Side-chain swaps in a nanobody against a Methyloceanibacter SPOR domain-containing protein

The target, a SPOR domain-containing protein from Methyloceanibacter, had this sequence: MMAQPNMMPVPSIQQPGAAPQQMAAATPAAAPPAAASSYVVQLGSTKSQTDALANFADAQQKYPSLLGSYQPLVRKTDLGPKGTWYRLQVGPLADKDAAYRLCGQLKAKGHGDCLVMAQ

The starting binder, a 118-residue nanobody, had this one: QVQLQESGGGLVQAGGSLRLSCAASAALSGFSAFGWYRQAPGKERAAAAAATSRGYTVAADSVKGRFTISRDNAKNTVYLQMNSLKPEDTAVYYCAAFVFGRRRPDYWGQGTQVTVSS

Backbone model:
């Protein structure tokens, strides 16, 4: 499921994506002008929204040149038996390379909990 | 040691409003965030709302649009404005403070009771 590119101006509405509703409607990836595709960099996950927000404040103070211009995105994720988690993210970033550069720079400064995710 | 003291709780009719205060014994700028938590009868303590020093906020879905967190740096006080109160908002409300470099609240107040009657 990792390479699930979203097409068109992607609304905040989730792409059709339960185990493979997307496949029934999916267009082969070879053509897509993914102009509306965007990426987020995930900085970590927590068990509460308040923890996520406090963690962002810490990260922003620690890495001002990298994170100073970003607002936090806190996304709720239900992981079934593992419970509800809150993903702390920044973005959107226009392309995958920009997201990987940001994530790589954060890792180089010691923030190892960093993932690039498509939206 | 930092002390947090909540006040402003009490009995209020449904539809009414209250403002909770949390006085800190140290400057608010020394903390990365403040949070309001609540514990209803028979329930676990849960986050209601939180804010960072730069003004980013989150709120639980059950209070979104009704509760607003704010601060007065000169008085070292954080506030929770609670509007359109419902009986299910009845709980003990706790103020909590996050220290930079920590992953969970380091300081908690003692709590203030809010009771919303029908």
């Amino acid at each position: 499921m990792m390479a699930q590119p979203n097409m068109m101006p992607v609304p905040s509405i989730q792409q059709p994506g339960a185990a493979p509703q997307q496949m029934a409607a999916a267009t082969p990836a070879a053509a897509p002008p993914a102009a509306a595709s965007s990426y987020v960099v995930q900085l970590g996950s927590t068990k509460s929204q308040t923890d996520a927000l406090a963690n962002f404040a810490d990260a922003q103070q620690k890495y001002p040149s990298l994170l100073g211009s970003y607002q936090p995105l806190v996304r709720k994720t239900d992981l079934g038996p593992k419970g509800t988690w809150y993903r702390l993210q920044v973005g959107p970033l226009a392309d995958k390379d920009a997201a990987y550069r940001l994530c790589g720079q954060l890792k180089a400064k010691g923030h190892g909990d960093c993932l690039v995710m498509a939206q | 040691q930092v002390q947090l003291q909540e006040s402003g709780g009490g009995l209020v009719q449904a539809g009414g409003s209250l403002r909770l205060s949390c006085a800190a014994s140290a400057a608010l700028s020394g903390f990365s965030a403040f949070g309001w938590y609540r514990q209803a009868p028979g329930k676990e303590r849960a986050a209601a709302a939180a804010a960072t020093s730069r003004g980013y906020t989150v709120a639980a879905d059950s209070v979104k649009g009704r509760f607003t967190i704010s601060r007065d740096n000169a008085k070292n006080t954080v506030y929770l404005q609670m509007n359109s109160l419902k009986p299910e908002d009845t709980a003990v409300y706790y103020c909590a403070a996050f220290v930079f470099g920590r992953r969970r609240p380091d300081y908690w107040g003692q709590g203030t009771q809010v009771t919303v009657s029908s």

The site centered on a target helix running from about Gln49 to Gln61, with Gln71 and Pro72 in a neighboring loop. The nanobody met it with all three CDR loops and framework Tyr37. Numbering is sequential along each chain and follows no antibody scheme. All structures here were computed, and every verdict on binding is a prediction drawn from a modeled interface, not a measurement.

1. The Ala33Arg variant's predicted affinity for the target decreased. Ala33 in CDR1 had rested against the target's Ala54, and with arginine the binder found no reliable placement. A long, charged side chain probably could not fit where two methyl groups had met.

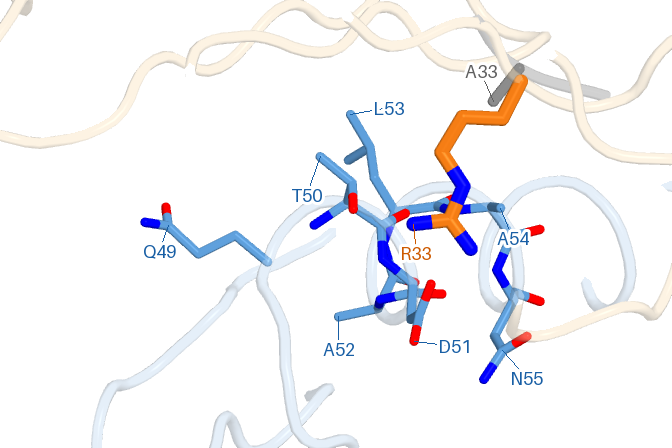
Ala33Arg beside target residues Gln49 to Asn55, with the old side chain gray, the new one orange and the target's residues blue. Each close-up shows one of several predicted models, with close polar atoms joined by dashes; only those that persist from model to model count as bonds in the text.

2. Predicted affinity after Phe98Gly stood below that of the working design, still the starting nanobody. The CDR3 ring had covered the target's Thr50 and Ala54, and without it the complex became uncertain. These small helix residues seemed to need a large partner to bury them.

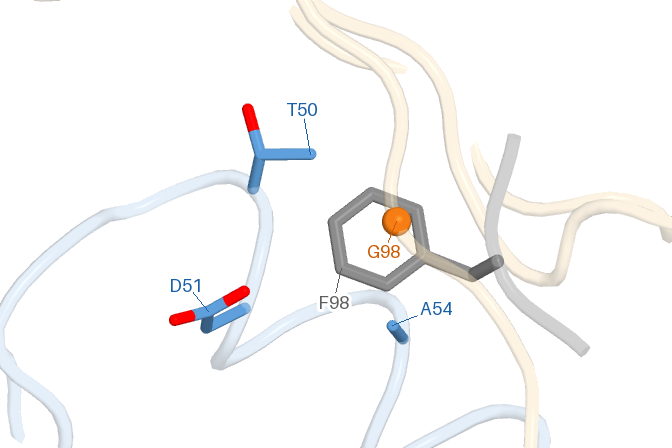
Phe98Gly near the target's Thr50, Asp51 and Ala54.

3. Tyr56Phe with Val58Ile was predicted to bind more tightly, and this variant became the working design. The binder shifted on the target. In CDR2, its Phe56 kept the tyrosine's contacts with the target's Phe56, Gln71 and Pro72, while Ile58 retained target Gln49 and Leu53 and also reached Val74. Shedding a hydroxyl and adding a carbon both plausibly suited this largely nonpolar patch, though neither swap was tested alone.

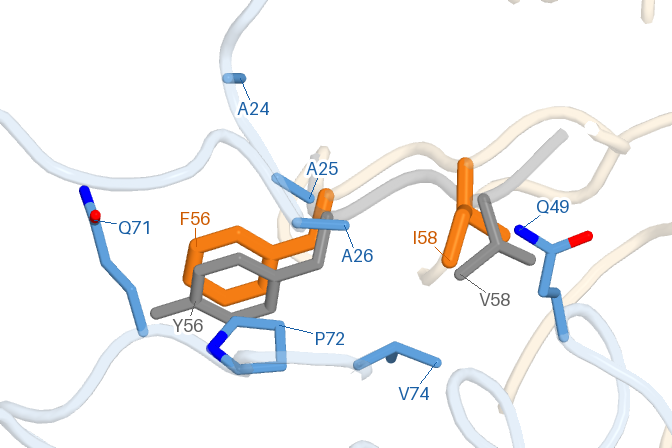
Tyr56Phe and Val58Ile with target residues including Gln49, Gln71, Pro72 and Val74.

4. Given Thr57Val, Phe98Leu, Phe100Tyr and Arg103Gly together, the model expected greatly diminished binding. In the shifted pose, the binder's Phe98 had lain on target Ala54 and its Phe100 on Gln61. Thr57 had only grazed the target's Leu53, as Arg103 had Asp51 and Asn55. No dependable complex emerged, and although altering both CDR3 rings was a plausible cause, no single swap could be blamed.

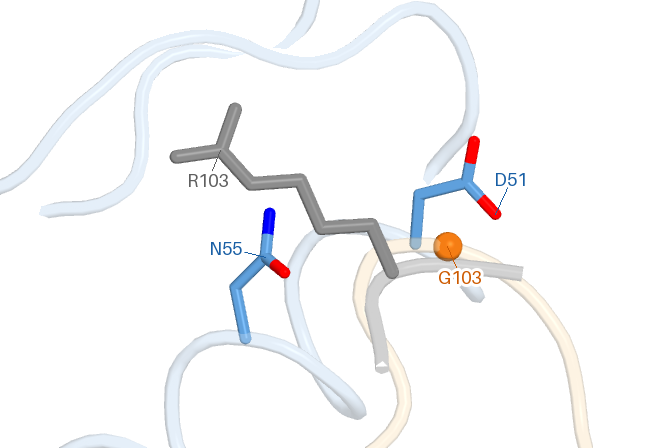
Arg103Gly beside the target's Asp51 and Asn55.

5. Were the binder to take on Gly101Asp, the predicted result would be a large loss of binding. Gly101 in CDR3 had hydrogen-bonded through its backbone to the target's Asp58, and the variant could not be docked with confidence. A side chain here may have crowded that close approach, with repulsion between two carboxylates as a possible further cost.

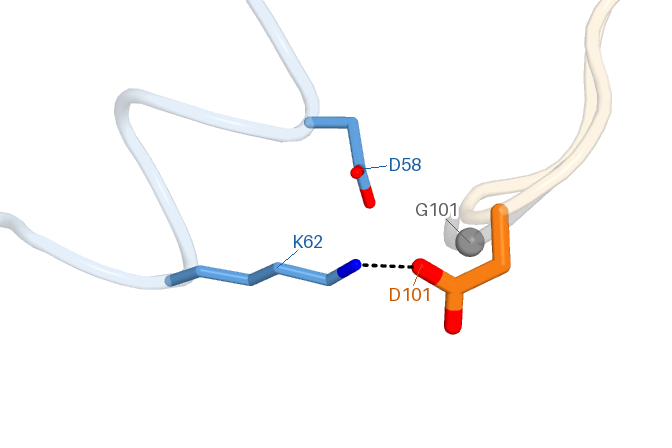
Gly101Asp near the target's Asp58 and Lys62.

6. With Arg54Gly and Phe56Tyr, predicted affinity decreased sharply. Arg54 in CDR2 had leaned on the target's Gln60 and hydrogen-bonded to the backbone of its Gly68, while the binder's Phe56 had sat against target Phe56, Gln71 and Pro72. The variant's position was unresolved. Glycine could replace neither arginine contact, but the restored hydroxyl might also have contributed.

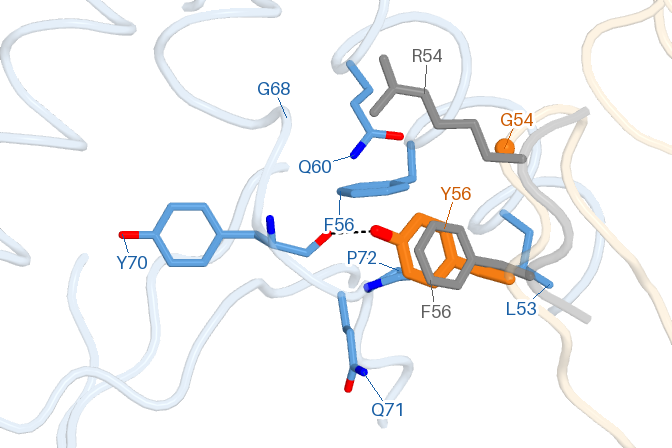
Arg54Gly and Phe56Tyr among the target's Phe56, Gln60, Gly68, Gln71 and Pro72.

7. Modeled affinity after Arg102Phe stood far below that of the working design, and no convincing pose was found. Arg102 in CDR3 had merely brushed the target's Asn55, so its contacts did not explain the drop. Its positive charge may have mattered near the acidic target helix, or it may have helped shape the loop.

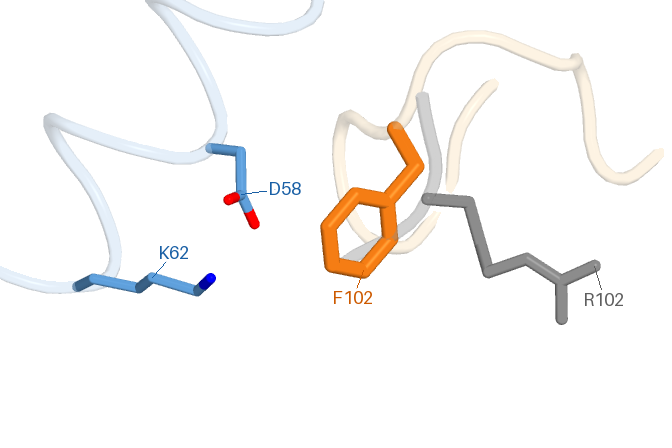
Arg102Phe with the target's Asp58 and Lys62.

8. Arg54Leu with Ile58Glu was predicted to bind much more loosely. The variant, which had no settled placement, gave up the arginine that touched target Gln60 and Gly68 and the isoleucine that touched Gln49, Leu53 and Val74. Leucine's side chain cannot hydrogen-bond, and glutamate is costly to bury against hydrocarbon, so either could have hurt.

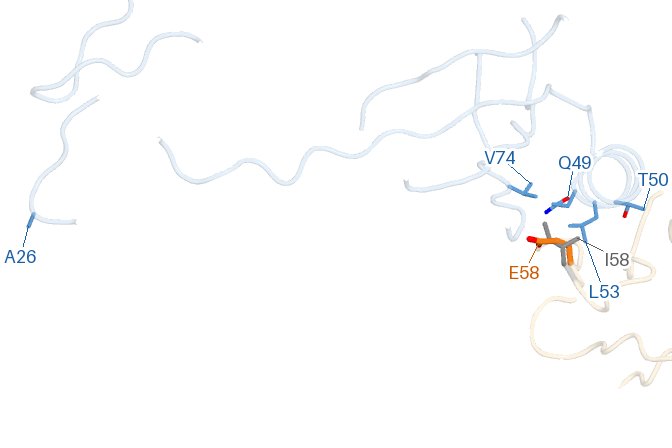
Ile58Glu near the target's Gln49, Thr50, Leu53 and Val74.

9. Given Gly101Ala, the model expected severely diminished binding. One added methyl group left no trustworthy complex where the glycine backbone had bonded to target Asp58. Charge alone was therefore unlikely to explain the earlier aspartate result. Tight space, or a backbone conformation open only to glycine, would fit both.

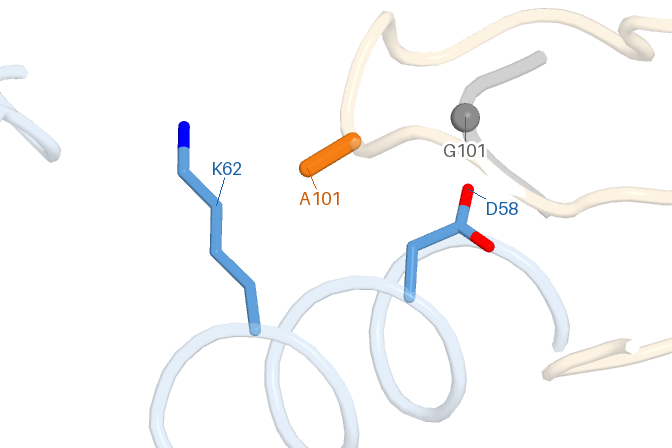
Gly101Ala beside the target's Asp58 and Lys62.

10. Were the binder to take on Gly101Pro, a large loss of binding would be expected. Again the pose was uncertain. Proline restricts the backbone and lacks the amide hydrogen that glycine could offer target Asp58. Three different replacements now pointed to a need for glycine itself.

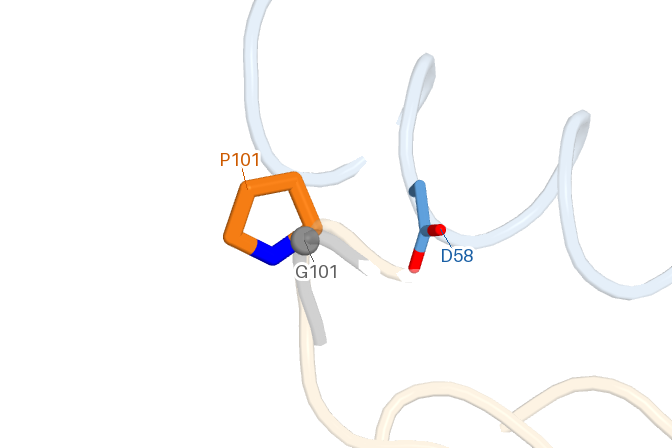
Gly101Pro next to the target's Asp58.

11. The Arg54Leu variant's predicted affinity decreased, and its placement was unreliable. Tested alone, the swap suggested that a nonpolar side chain could not substitute for arginine's reach along target Gln60 and its hydrogen bond to Gly68. The drop was milder than in variant 8, implying that Ile58Glu had added its own penalty.

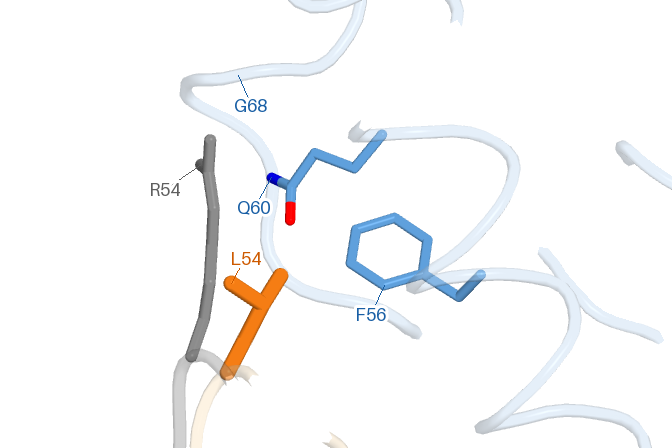
Arg54Leu with the target's Phe56, Gln60 and Gly68.

12. Predicted affinity after Ser32Val stood far above that of the working design, and the swap was carried forward. Ser32 in CDR1 had only skimmed the target's Ala54 and Ala57, whereas valine pressed against Ala57. The pose shifted, and the binder's Phe100 added target Asp58 and Lys62 to its Gln61 contact. A small hydrophobic group probably suited the alanine surface and helped seat CDR3.

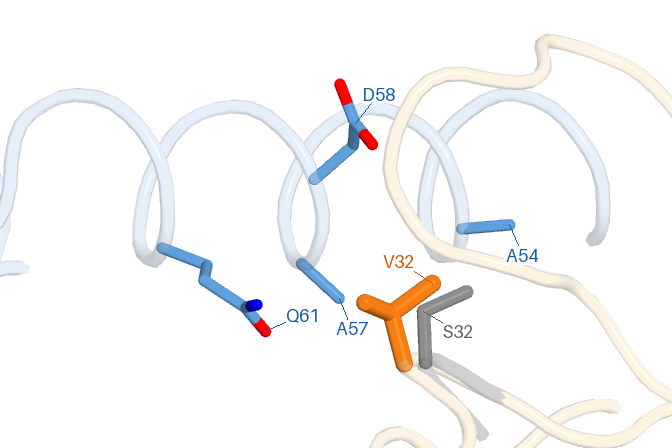
Ser32Val near the target's Ala54, Ala57, Asp58 and Gln61.

13. Arg104Gly was predicted to bind more loosely than the new working design. Neither residue at this CDR3 position kept steady contact with the target, yet the binder's Phe100 lost its hold on target Asp58, Gln61 and Lys62. The effect was probably indirect, with glycine loosening the loop that presented the ring.

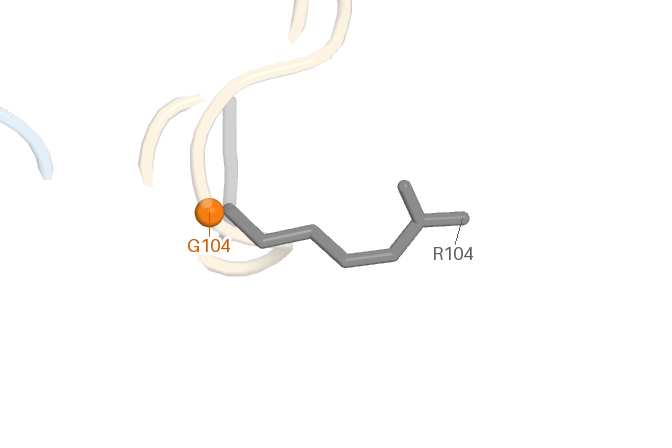
Arg104Gly, with no target residue close enough to be drawn.

14. Given Arg102Asp, the model expected strongly diminished binding and could not place the binder confidently. Arg102 had by then been in faint contact with the target's Asp58. Both aspartate and the earlier phenylalanine removed a positive charge near that acid, a possible common cause, though so light a contact could not establish it.

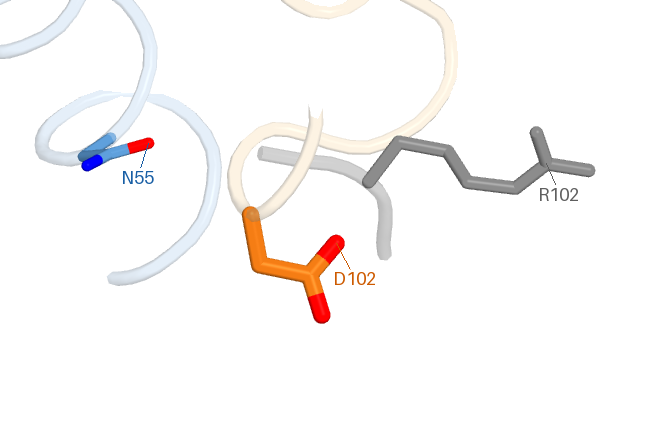
Arg102Asp beside the target's Asn55.

15. Were the binder to take on Phe56Ile, Phe98Ile, Phe100Leu and Arg102Pro, the predicted result would be a steep loss of binding. The three rings had covered, respectively, the target's Phe56, Gln71 and Pro72, its Ala54, and its Asp58, Gln61 and Lys62. No credible complex remained. Branched side chains may have covered these surfaces poorly, but proline also replaced the arginine near Asp58, so the causes were inseparable.

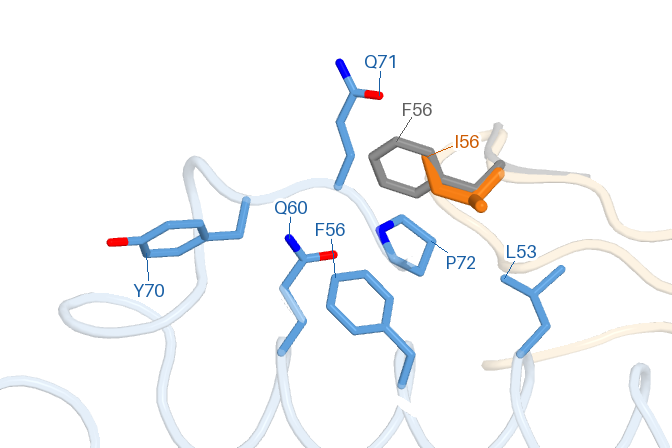
Phe56Ile among target residues including Leu53, Phe56, Gln71 and Pro72.

16. With Val32Asp, Thr52Asn, Arg54Thr and Phe100Leu, predicted affinity decreased greatly, leaving the pose undetermined. Val32 had touched target Ala57, and Thr52 in CDR2 had touched Leu53 and Ala57, so two more polar groups now faced hydrocarbon. The variant also lost the arginine that had hydrogen-bonded to target Gln60 and Gly68, and the ring lying across Asp58, Gln61 and Lys62. Any of these could have contributed.

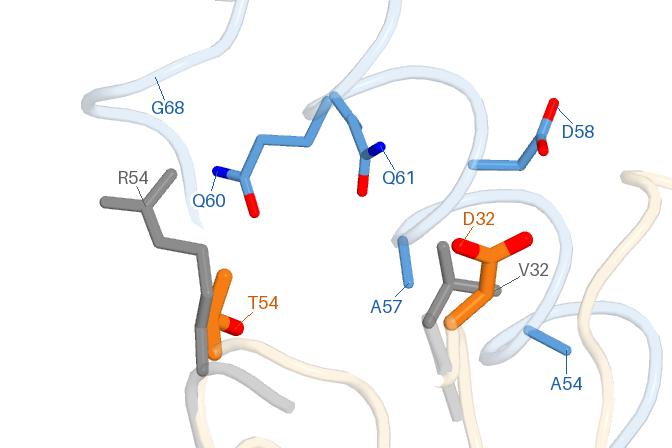
Val32Asp and Arg54Thr with target residues including Ala57, Gln60 and Gly68.

17. Modeled affinity after Gly30Ser, Phe34Glu, Phe98Trp and Asp106Ala stood far above that of the working design, and all four were kept. Phe98 had touched only the target's Ala54, whereas Trp98 spanned Thr50, Asp51 and Ala54 and hydrogen-bonded to Asp51. The binder's Tyr37 also gained contact with target Thr50. Positions 30 and 34 in CDR1 and 106 in CDR3 made no steady target contact before or after. Tryptophan's broader ring and NH donor offered the likeliest explanation, but its share was not isolated.

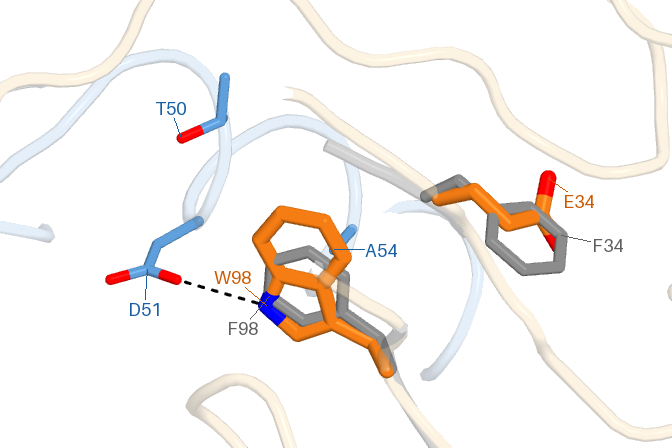
Phe98Trp and Phe34Glu with the target's Thr50, Asp51 and Ala54.

Variant 17 was the best design overall, with a confidently modeled interface and much higher predicted affinity than the start. It carried Gly30Ser, Ser32Val, Phe34Glu, Tyr56Phe, Val58Ile, Phe98Trp and Asp106Ala.

Its sequence was: QVQLQESGGGLVQAGGSLRLSCAASAALSSFVAEGWYRQAPGKERAAAAAATSRGFTIAADSVKGRFTISRDNAKNTVYLQMNSLKPEDTAVYYCAAWVFGRRRPAYWGQGTQVTVSS

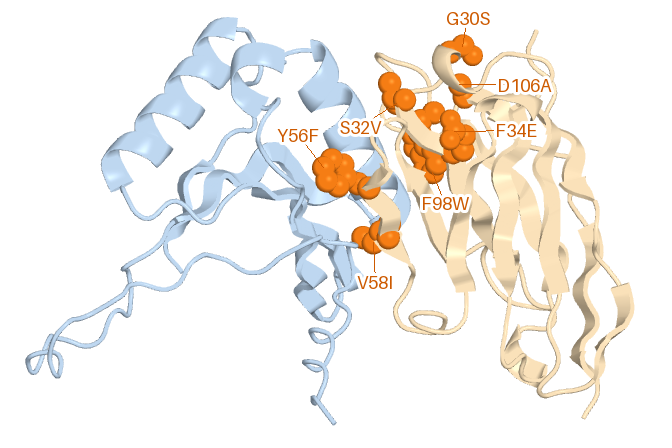
The whole final complex, with the target pale blue, the binder pale orange and side chains that differ from the start as orange spheres.

The predictions favored a binder that covered the target helix with well-sized, mostly nonpolar side chains. Small residues, Ala33 and Thr52, lay against target Leu53, Ala54 and Ala57. Valine was favored over serine at binder position 32, although it was not among the final model's main contacts. The binder's Phe56 and Ile58 covered the patch around target Leu53, Phe56, Pro72 and Val74, while large rings at 98 and 100 spanned the helix from Thr50 to Lys62.

Polar contacts completed the modeled interface. The binder's Arg54 hydrogen-bonded to target Gln60 and Gly68, Trp98 to Asp51, and the Gly101 backbone to Asp58. From the framework, Tyr37 bonded to target Ser48, Thr50 and Asp51, and Asp61 formed a salt bridge with target Lys76.

On the binder, the predictions argued against a bulky charged residue at 33, any of the side chains tried at 101, and the loss of Arg54 or the ring at 98. Less directly, they disfavored acids at 32 and 58 and aliphatic replacements for the aromatic rings. They also favored keeping Arg102 and Arg104, even though these made little or no contact with the target.